Scientist: The target is a glycosyltransferase family 2 protein from Corallococcus carmarthensis.

Target sequence: MSNPTPKRPRVSVVIPAFNVERYLGAALASALGQTVEDVEVVVVDDGSTDGTVAVARGQGDARVRVFENERNQGPARTRNVAIEQARGEWIAILDADDWWKQDRLERLLGNRPANDVP

Starting minibinder: MSKREEFFALLEEAKKAGGNNVDLIRKVIRFFRENIEIVSDAASELRKFIHRAAIDGKLPPEDVEELRKELEEVEDIAEKLLGPPKYFFRRPR

Folding the sequences together gives this model.
């Protein structure tokens, strides 16, 4: 009883990424800067040929986990890989060329359905 | 035909039925919901376009801020009508 049980994150922010070196940094910063702090960020690179992986791995935040497909498999499969790797109670998908206001996850959690739905 | 004309044509069809056709009324409601979904999808694409244009230096910063606020109002309305977005869900078991 003295040892804490392992915690899973409240939210897994899932970011499928492909050739987005110009945009990924901002997406990651917005996910990591959420008012909901109990998050992990799961980046799955879909075989990028630019600096996308370097941007993802260079964040310096322990909440970021980076996975790489061996080759490009398309956005849907890459998103599904990220969901499979996610540990959080909730999944929030963020496109690598998108951005969230700092209270986005807080608002999503506040408006979530009363019952679980698929 | 414009989207406005389509919305009001379907509504007028339902009104001509006299309100005693529940299925036609439900069809109108579904049509409204489907078009909110289209607006929501388009707003998401426009948000990403604005964001990329901002990063690429193609839009003045003050215009970006204003455009984001205007688009947010549209997205907030759509979210209230459609419920939680499909990109936010409980992790599958």
């Amino acid at each position: 009883m003295s040892n804490p049980t392992p915690k899973r994150p409240r939210v897994s922010v899932v970011i499928p990424a492909f050739n987005v070196e110009r945009y990924l940094g901002a997406a990651l910063a917005s996910a990591l800067g959420q008012t909901v702090e109990d998050v992990e960020v799961v980046v799955v690179d879909d075989g990028s040929t630019d600096g996308t992986v370097a941007v993802a791995r260079g964040q310096g935040d322990a909440r970021v986990r980076v996975f790489e497909n061996e080759r490009n498999q398309g956005p849907a499969r890459t998103r599904n890989v990220a969901i499979e790797q996610a540990r959080g109670e909730w999944i929030a998908i963020l496109d690598a060329d998108d951005w969230w206001k700092q209270d986005r996850l807080e608002r999503l959690l506040g408006n979530r359905p009363a019952n679980d739905v698929p | 035909m414009s989207k406005r004309e389509e919305f009001f044509a379907l509504l007028e069809e339902a009104k001509k039925a006299g309100g005693n056709n529940v299925d036609l009324i439900r069809k109108v409601i579904r049509f409204f919901r489907e078009n909110i979904e289209i607006v929501s999808d388009a707003a998401s694409e426009l948000r990403k376009f604005i964001h990329r244009a901002a990063i690429d230096g193609k839009l003045p910063p003050e215009d970006v801020e204003e455009l984001r606020k205007e688009l947010e109002e549209v997205e907030d309305i759509a979210e209230k009508l459609l419920g939680p977005p499909k990109y936010f869900f409980r992790r599958p078991r």

All structures and binding changes here are computed predictions, not observations.

What does p.Asp41Gly + p.Glu72Gln + p.Phe89Tyr do to the binder?

Colleague: Asp41 has no lasting contact. Glu72 forms salt bridges with target Lys101 and Arg107, and Phe89 touches Ile83, Ile91 and Ile93. The variant comes out ahead in the prediction and is kept. Gln72 loses the bridges, while Tyr89 retains Ile91, including their backbone pairing. The contacts don't explain the gain.

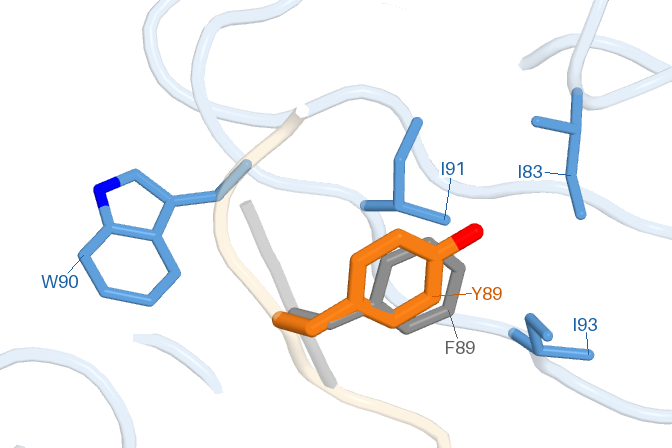
Binder p.Phe89Tyr near target Ile83, Ile91 and Ile93, with the old side chain gray, the new orange and target residues blue. Each close-up shows one of several predicted models, with close polar atoms joined by dashes; some don't hold up in repeat predictions, and the text doesn't count them.

Scientist: And p.His51Leu + p.Asp76Ile + p.Arg91Phe?

Colleague: His51 touches target Asp98 and Trp99, Asp76 bridges to Arg107, and Arg91 hydrogen-bonds to the backbone around Ala86. This is predicted to boost binding and carries forward. Leu51 also reaches target Ala26 and Asp97, Ile76 rests against Arg107, and Phe91 against Ile83 and Ile91. Added nonpolar contact may help, though no edit is isolated.

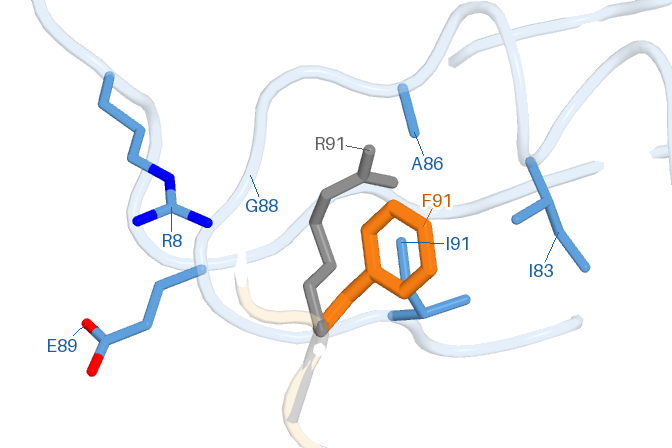
Binder p.Arg91Phe near target Ile83 and Ile91.

Scientist: What about p.Arg47Leu + p.Val64Thr + p.Arg68Tyr?

Colleague: Arg47 bridges to target Asp98, while Val64 and Arg68 lie against Trp99. The variant ranks far lower than the best design so far, with no reliable placement. Losing the bridge and disturbing the tryptophan's surroundings could both matter.

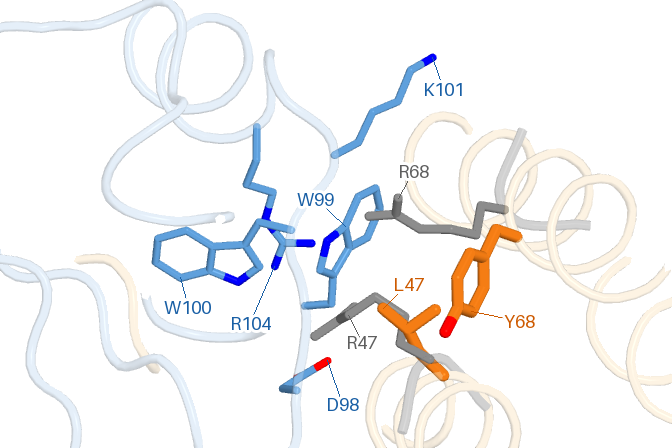
Binder p.Arg47Leu + p.Arg68Tyr near target Asp98 and Trp99.

Scientist: How does p.Arg47Thr + p.Lys48Glu + p.Arg90Lys fare?

Colleague: Arg47 pairs with target Asp98, Lys48 with Asp95 and Asp97, and Arg90 with Glu89. By the model, this is much less likely to bind, and its position is uncertain. The target's aspartates would face an acid in place of positive charges, probably causing repulsion.

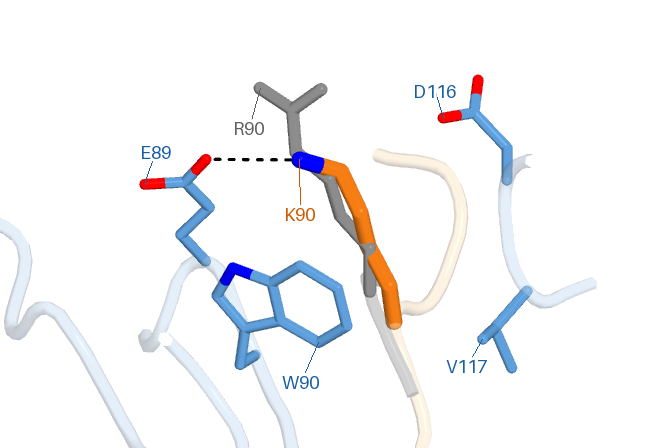
Binder p.Arg90Lys near target Glu89 and Trp90.

Scientist: And p.Arg52Tyr + p.Tyr87Asp?

Colleague: Arg52 touches target Tyr23 and bridges to Asp97; Tyr87 pairs with Ile93 through the backbone. The combination is computed to be favorable and becomes the best design so far. Tyr52 contacts Tyr23 and hydrogen-bonds to Asp97, so its ring and hydroxyl may suit this mixed surface. Asp87 preserves the pairing, which needs no ring.

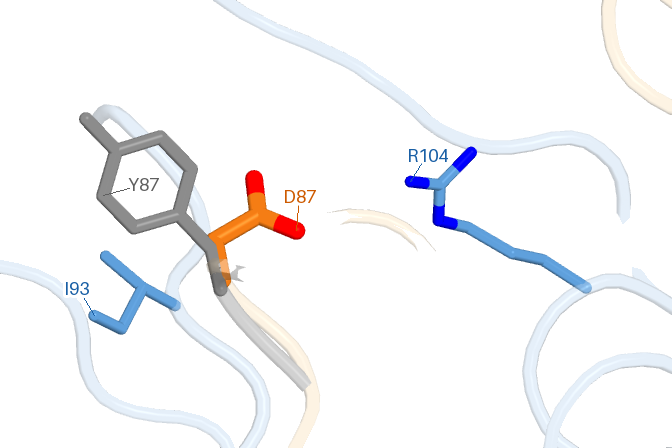
Binder p.Tyr87Asp near target Ile93 and Arg104.

Scientist: What of p.Lys48Tyr + p.Arg68Gln + p.Arg90Leu?

Colleague: Lys48 and Arg90 bridge to target acids, and Arg68 touches target Trp99 and Lys101 while hydrogen-bonding to Trp100's backbone. The variant comes out far behind in the prediction, without a dependable binding mode. Neutral replacements cannot form salt bridges, a plausible cause.

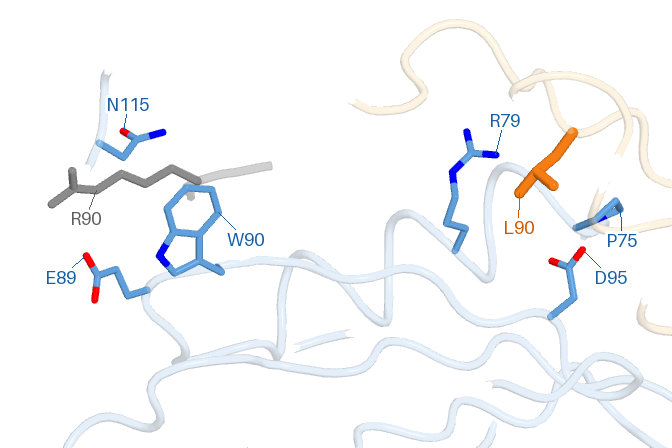
Binder p.Arg90Leu near target Glu89 and Trp90, overlaid on the earlier pose.

Scientist: Next is p.Glu79Arg + p.Phe88Met + p.Phe91Tyr.

Colleague: Glu79 bridges to target Arg107. Phe88 sits among target Trp90, Ala92, Leu105, Leu108 and Leu109, and Phe91 against Ile83 and Ile91. Predicted binding diminishes sharply, leaving the arrangement unresolved. Arg79 might repel the target's arginine, and flexible methionine might fill the hydrophobic patch less well.

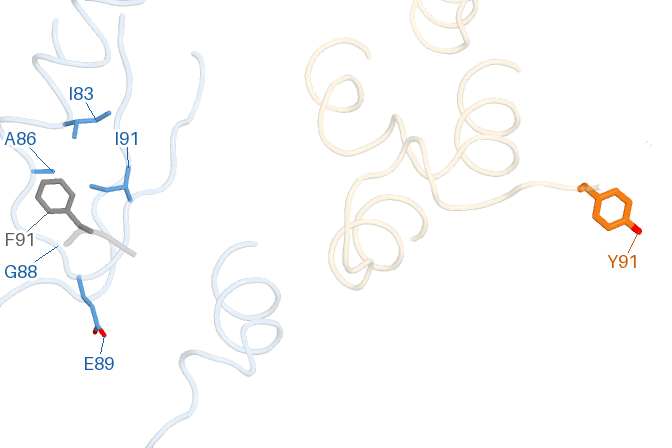
Binder p.Phe91Tyr near target Ile83 and Ile91, overlaid on the earlier pose.

Scientist: And p.Arg68Lys + p.Phe88Leu + p.Tyr89Ala?

Colleague: Arg68 spans target Trp99 to Lys101, Phe88 occupies that hydrophobic patch, and Tyr89 lies on Ile91. This ranks much lower. Lys68 retains only Trp99, Leu88 loses Leu105, and Ala89 keeps just its backbone bond. The smaller side chains seem to cover too little surface.

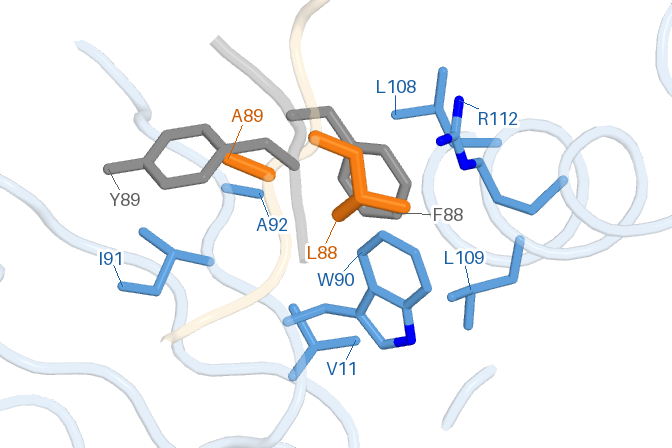
Binder p.Phe88Leu + p.Tyr89Ala near target Trp90, Ile91 and Leu108.

Scientist: What happens with p.Arg47Lys + p.Leu51Gly + p.Arg90Gln?

Colleague: The arginines pair with target Asp98 and Glu89, and Leu51 touches Ala26 and Asp97 through Trp99. The change is computed to be strongly unfavorable, with no trustworthy placement. Lysine preserves the charge at 47, but glycine removes a side chain and can destabilize the helix, perhaps contributing.

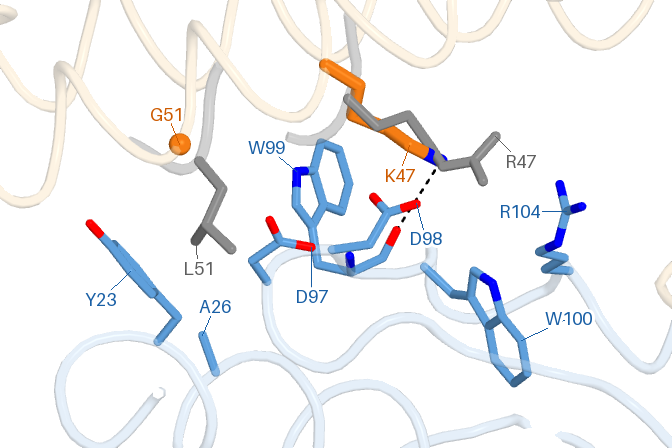
Binder p.Arg47Lys + p.Leu51Gly near target Asp98 and Trp99.

Scientist: And p.Ser44Gly + p.Glu79Tyr + p.Arg90Gln?

Colleague: Ser44 grazes target Asp98, Glu79 contacts Arg107 and Leu108, and Arg90 contacts Glu89 and Trp90. The variant comes out behind in the prediction. Tyr79 keeps Leu108 and Gln90 hydrogen-bonds to Glu89, but both lose their salt bridges. A new bridge from binder Glu73 to target Arg107 apparently doesn't compensate.

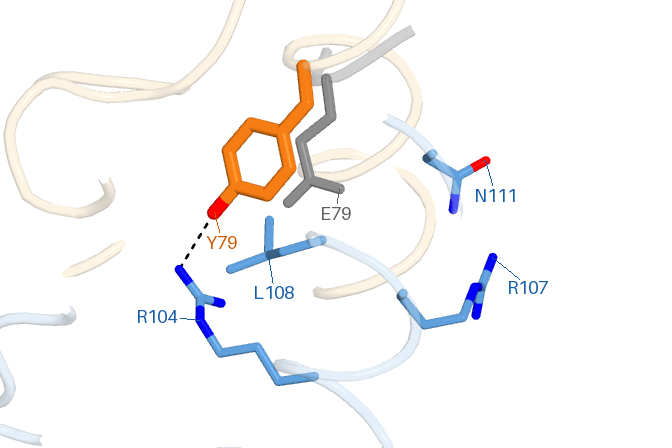
Binder p.Glu79Tyr near target Arg107 and Leu108.

Scientist: How about p.Leu51Val + p.Arg68Met + p.Tyr89Val?

Colleague: Leu51 and Arg68 touch target Trp99 and its neighbors, and Tyr89 touches Ile91. The model makes binding far less likely. Val51 and Met68 reach only Trp99, and Val89 keeps only the backbone pairing. Reach and hydrogen bonding probably matter here, beyond being hydrophobic.

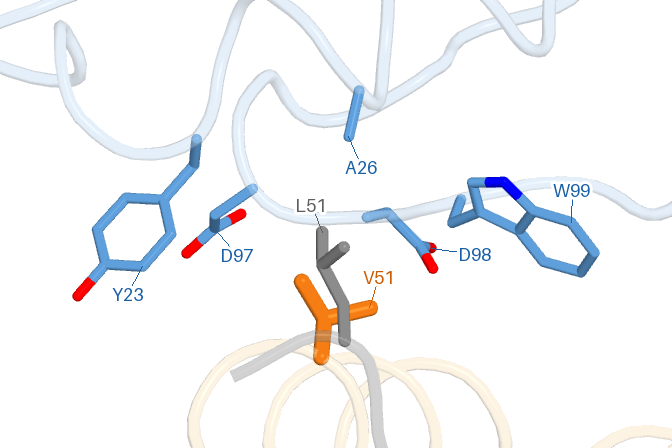
Binder p.Leu51Val near target Ala26, Asp97 and Trp99.

Scientist: And p.Ile50Leu + p.Ile55Val?

Colleague: Ile50 brushes target Trp99, and Ile55 rests on Arg22 and Tyr23. The ranking is essentially unchanged, so the edits aren't kept. Leu50 still only brushes Trp99, and Val55 keeps Tyr23 without Arg22, suggesting tolerance for similar side chains here.

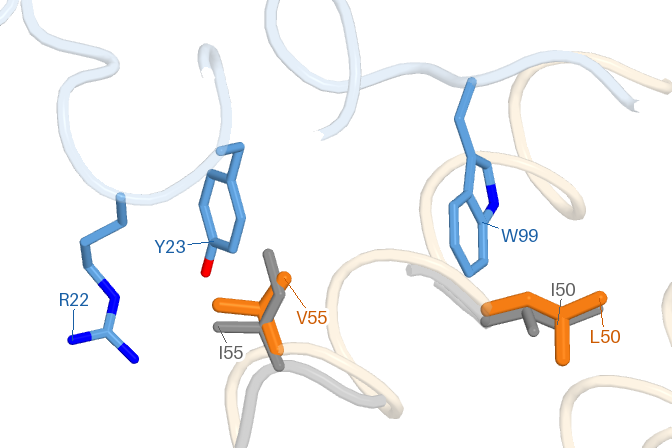
Binder p.Ile50Leu + p.Ile55Val near target Arg22, Tyr23 and Trp99.

Scientist: What does p.Lys48Glu + p.Asp56Glu + p.Asp87Ser do?

Colleague: Lys48 bridges to target Asp95 and Asp97, Asp56 to Arg22, and Asp87 pairs with Ile93. It is predicted to diminish binding greatly, and no clear complex emerges. Charge reversal beside the aspartates is again a suspect, though not isolated.

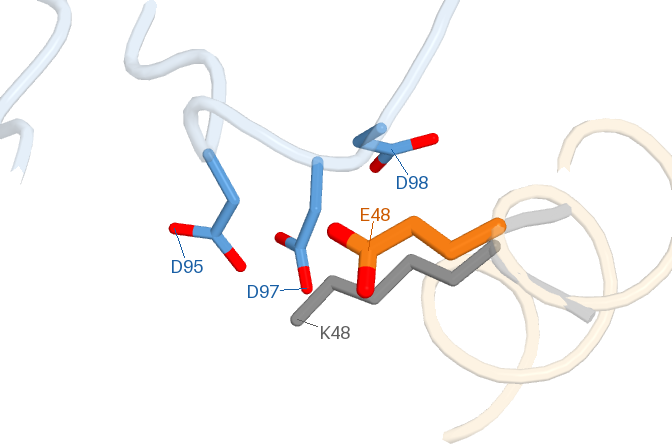
Binder p.Lys48Glu near target Asp95, Asp97 and Asp98, overlaid on the earlier pose.

Scientist: And p.Lys48Arg + p.Glu75Lys + p.Asp87Tyr?

Colleague: Lys48 meets the target's aspartates, Glu75 bridges to its Arg104, and Asp87 touches its Ile93. This ranks far lower, with the binder's placement in doubt. Arg48 stays positive and Tyr87 appeared in earlier designs, so repulsion between Lys75 and target Arg104 is a reasonable guess.

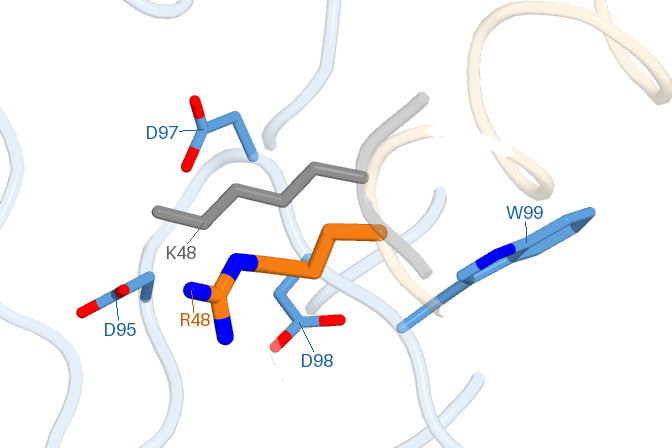
Binder p.Lys48Arg near target Asp95, Asp97 and Asp98, overlaid on the earlier pose.

Scientist: What about p.Arg47Asn + p.Glu75Trp + p.Arg93His?

Colleague: Arg47 and Glu75 bridge to target Asp98 and Arg104, and Arg93 lies beside the similarly charged Arg8. The variant falls far behind in the prediction. Asn47 hydrogen-bonds to Asp98, Trp75 hardly reaches Arg104, and His93 bonds to Gly88's backbone. These contacts seem poor substitutes for the salt bridges.

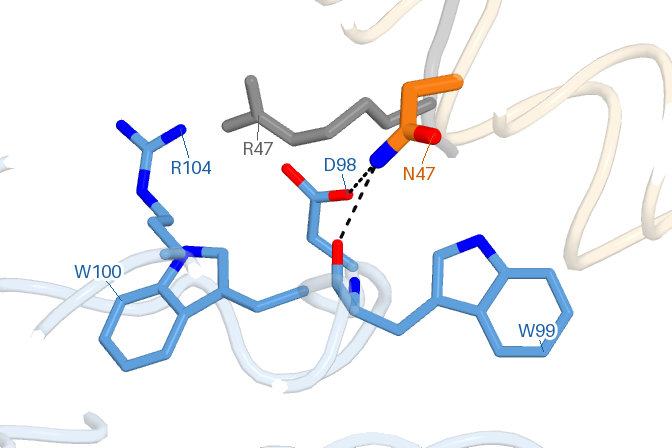
Binder p.Arg47Asn near target Asp98 and Trp99.

Scientist: And p.Arg68Asp + p.Pro85Arg + p.Phe91Leu?

Colleague: Arg68 lies along target Trp99 and Lys101, Pro85 on Leu108, and Phe91 on Ile83 and Ile91. Binding is much less likely by the model, which settles on no reliable arrangement. Aspartate lacks arginine's reach, and replacing proline may loosen the binder's loop.

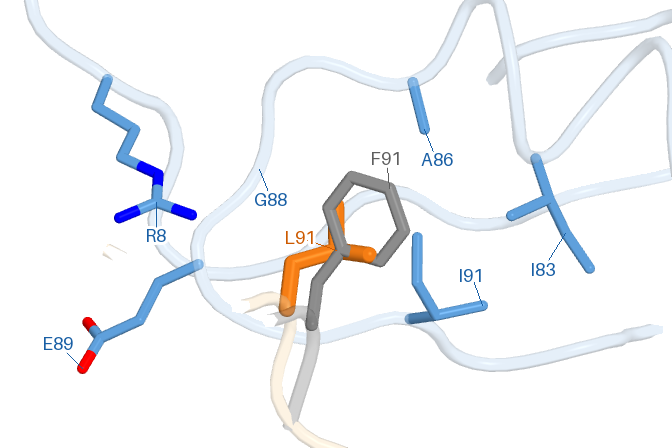
Binder p.Phe91Leu near target Ile83 and Ile91.

Scientist: How does p.Arg47Gln + p.Tyr52Glu + p.Gln72Val fare?

Colleague: Arg47 bridges to target Asp98, Tyr52 hydrogen-bonds to Asp97, and Gln72 to Asp103. These edits are computed to be highly unfavorable, and the new contacts are uncertain. Removing a positive charge and adding an acid probably suits the target's acidic loop poorly.

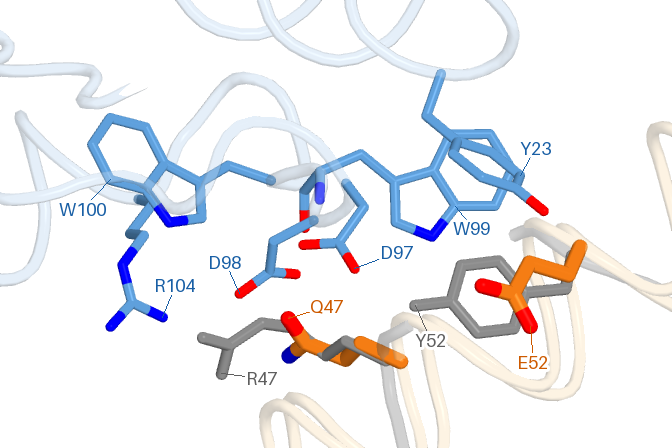
Binder p.Arg47Gln + p.Tyr52Glu near target Tyr23, Asp97 and Asp98, overlaid on the earlier pose.

Scientist: And p.Glu66Ala + p.Pro92Arg?

Colleague: Neither old residue has a persistent target contact. The variant ranks about level and isn't adopted. The replacements make no lasting contact either, which may explain why.

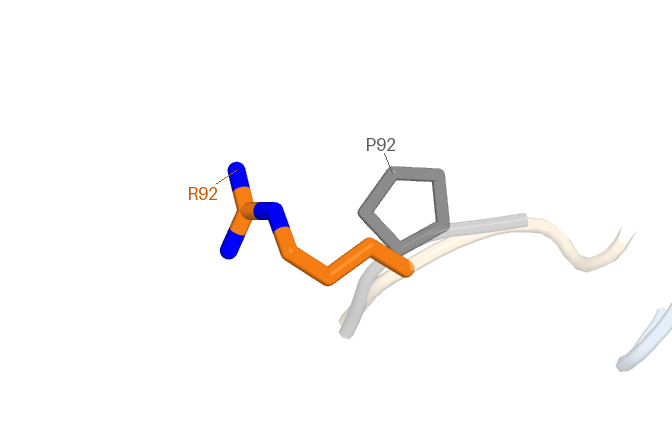
Binder p.Pro92Arg, with no target residue close enough to draw.

Scientist: Which design is best overall?

Colleague: The one carrying p.Asp41Gly + p.His51Leu + p.Arg52Tyr + p.Glu72Gln + p.Asp76Ile + p.Tyr87Asp + p.Phe89Tyr + p.Arg91Phe. It ranks far higher than the start, with a confidently predicted interface.

Final sequence: MSKREEFFALLEEAKKAGGNNVDLIRKVIRFFRENIEIVSGAASELRKFILYAAIDGKLPPEDVEELRKELQEVEIIAEKLLGPPKDFYRFPR

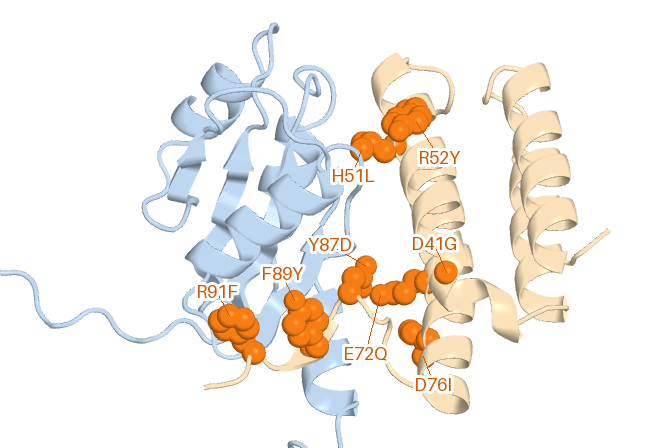
The final complex, with the target pale blue, the binder pale orange and changed side chains as orange spheres.

Scientist: What does this target want from a binder?

Colleague: The predictions favor matched charges: binder Arg47 and Lys48 against the target's Asp95, Asp97 and Asp98, Arg90 against its Glu89, and Glu75 and Glu79 against its Arg104 and Arg107. They favor Leu51 and the long, hydrogen-bonding Arg68 around target Trp99, with Tyr52 between target Tyr23 and Asp97.

Binder residues 87, 89 and 91 pair with the backbone of target Ile93, Ile91 and Glu89, with aromatic side chains at 88, 89 and 91 covering the nearby hydrophobic surface. Since edits come in groups, individual roles remain inferences, but the predictions argue against reversing or removing those charges, or shrinking the side chains at 51, 68, 88 and 89.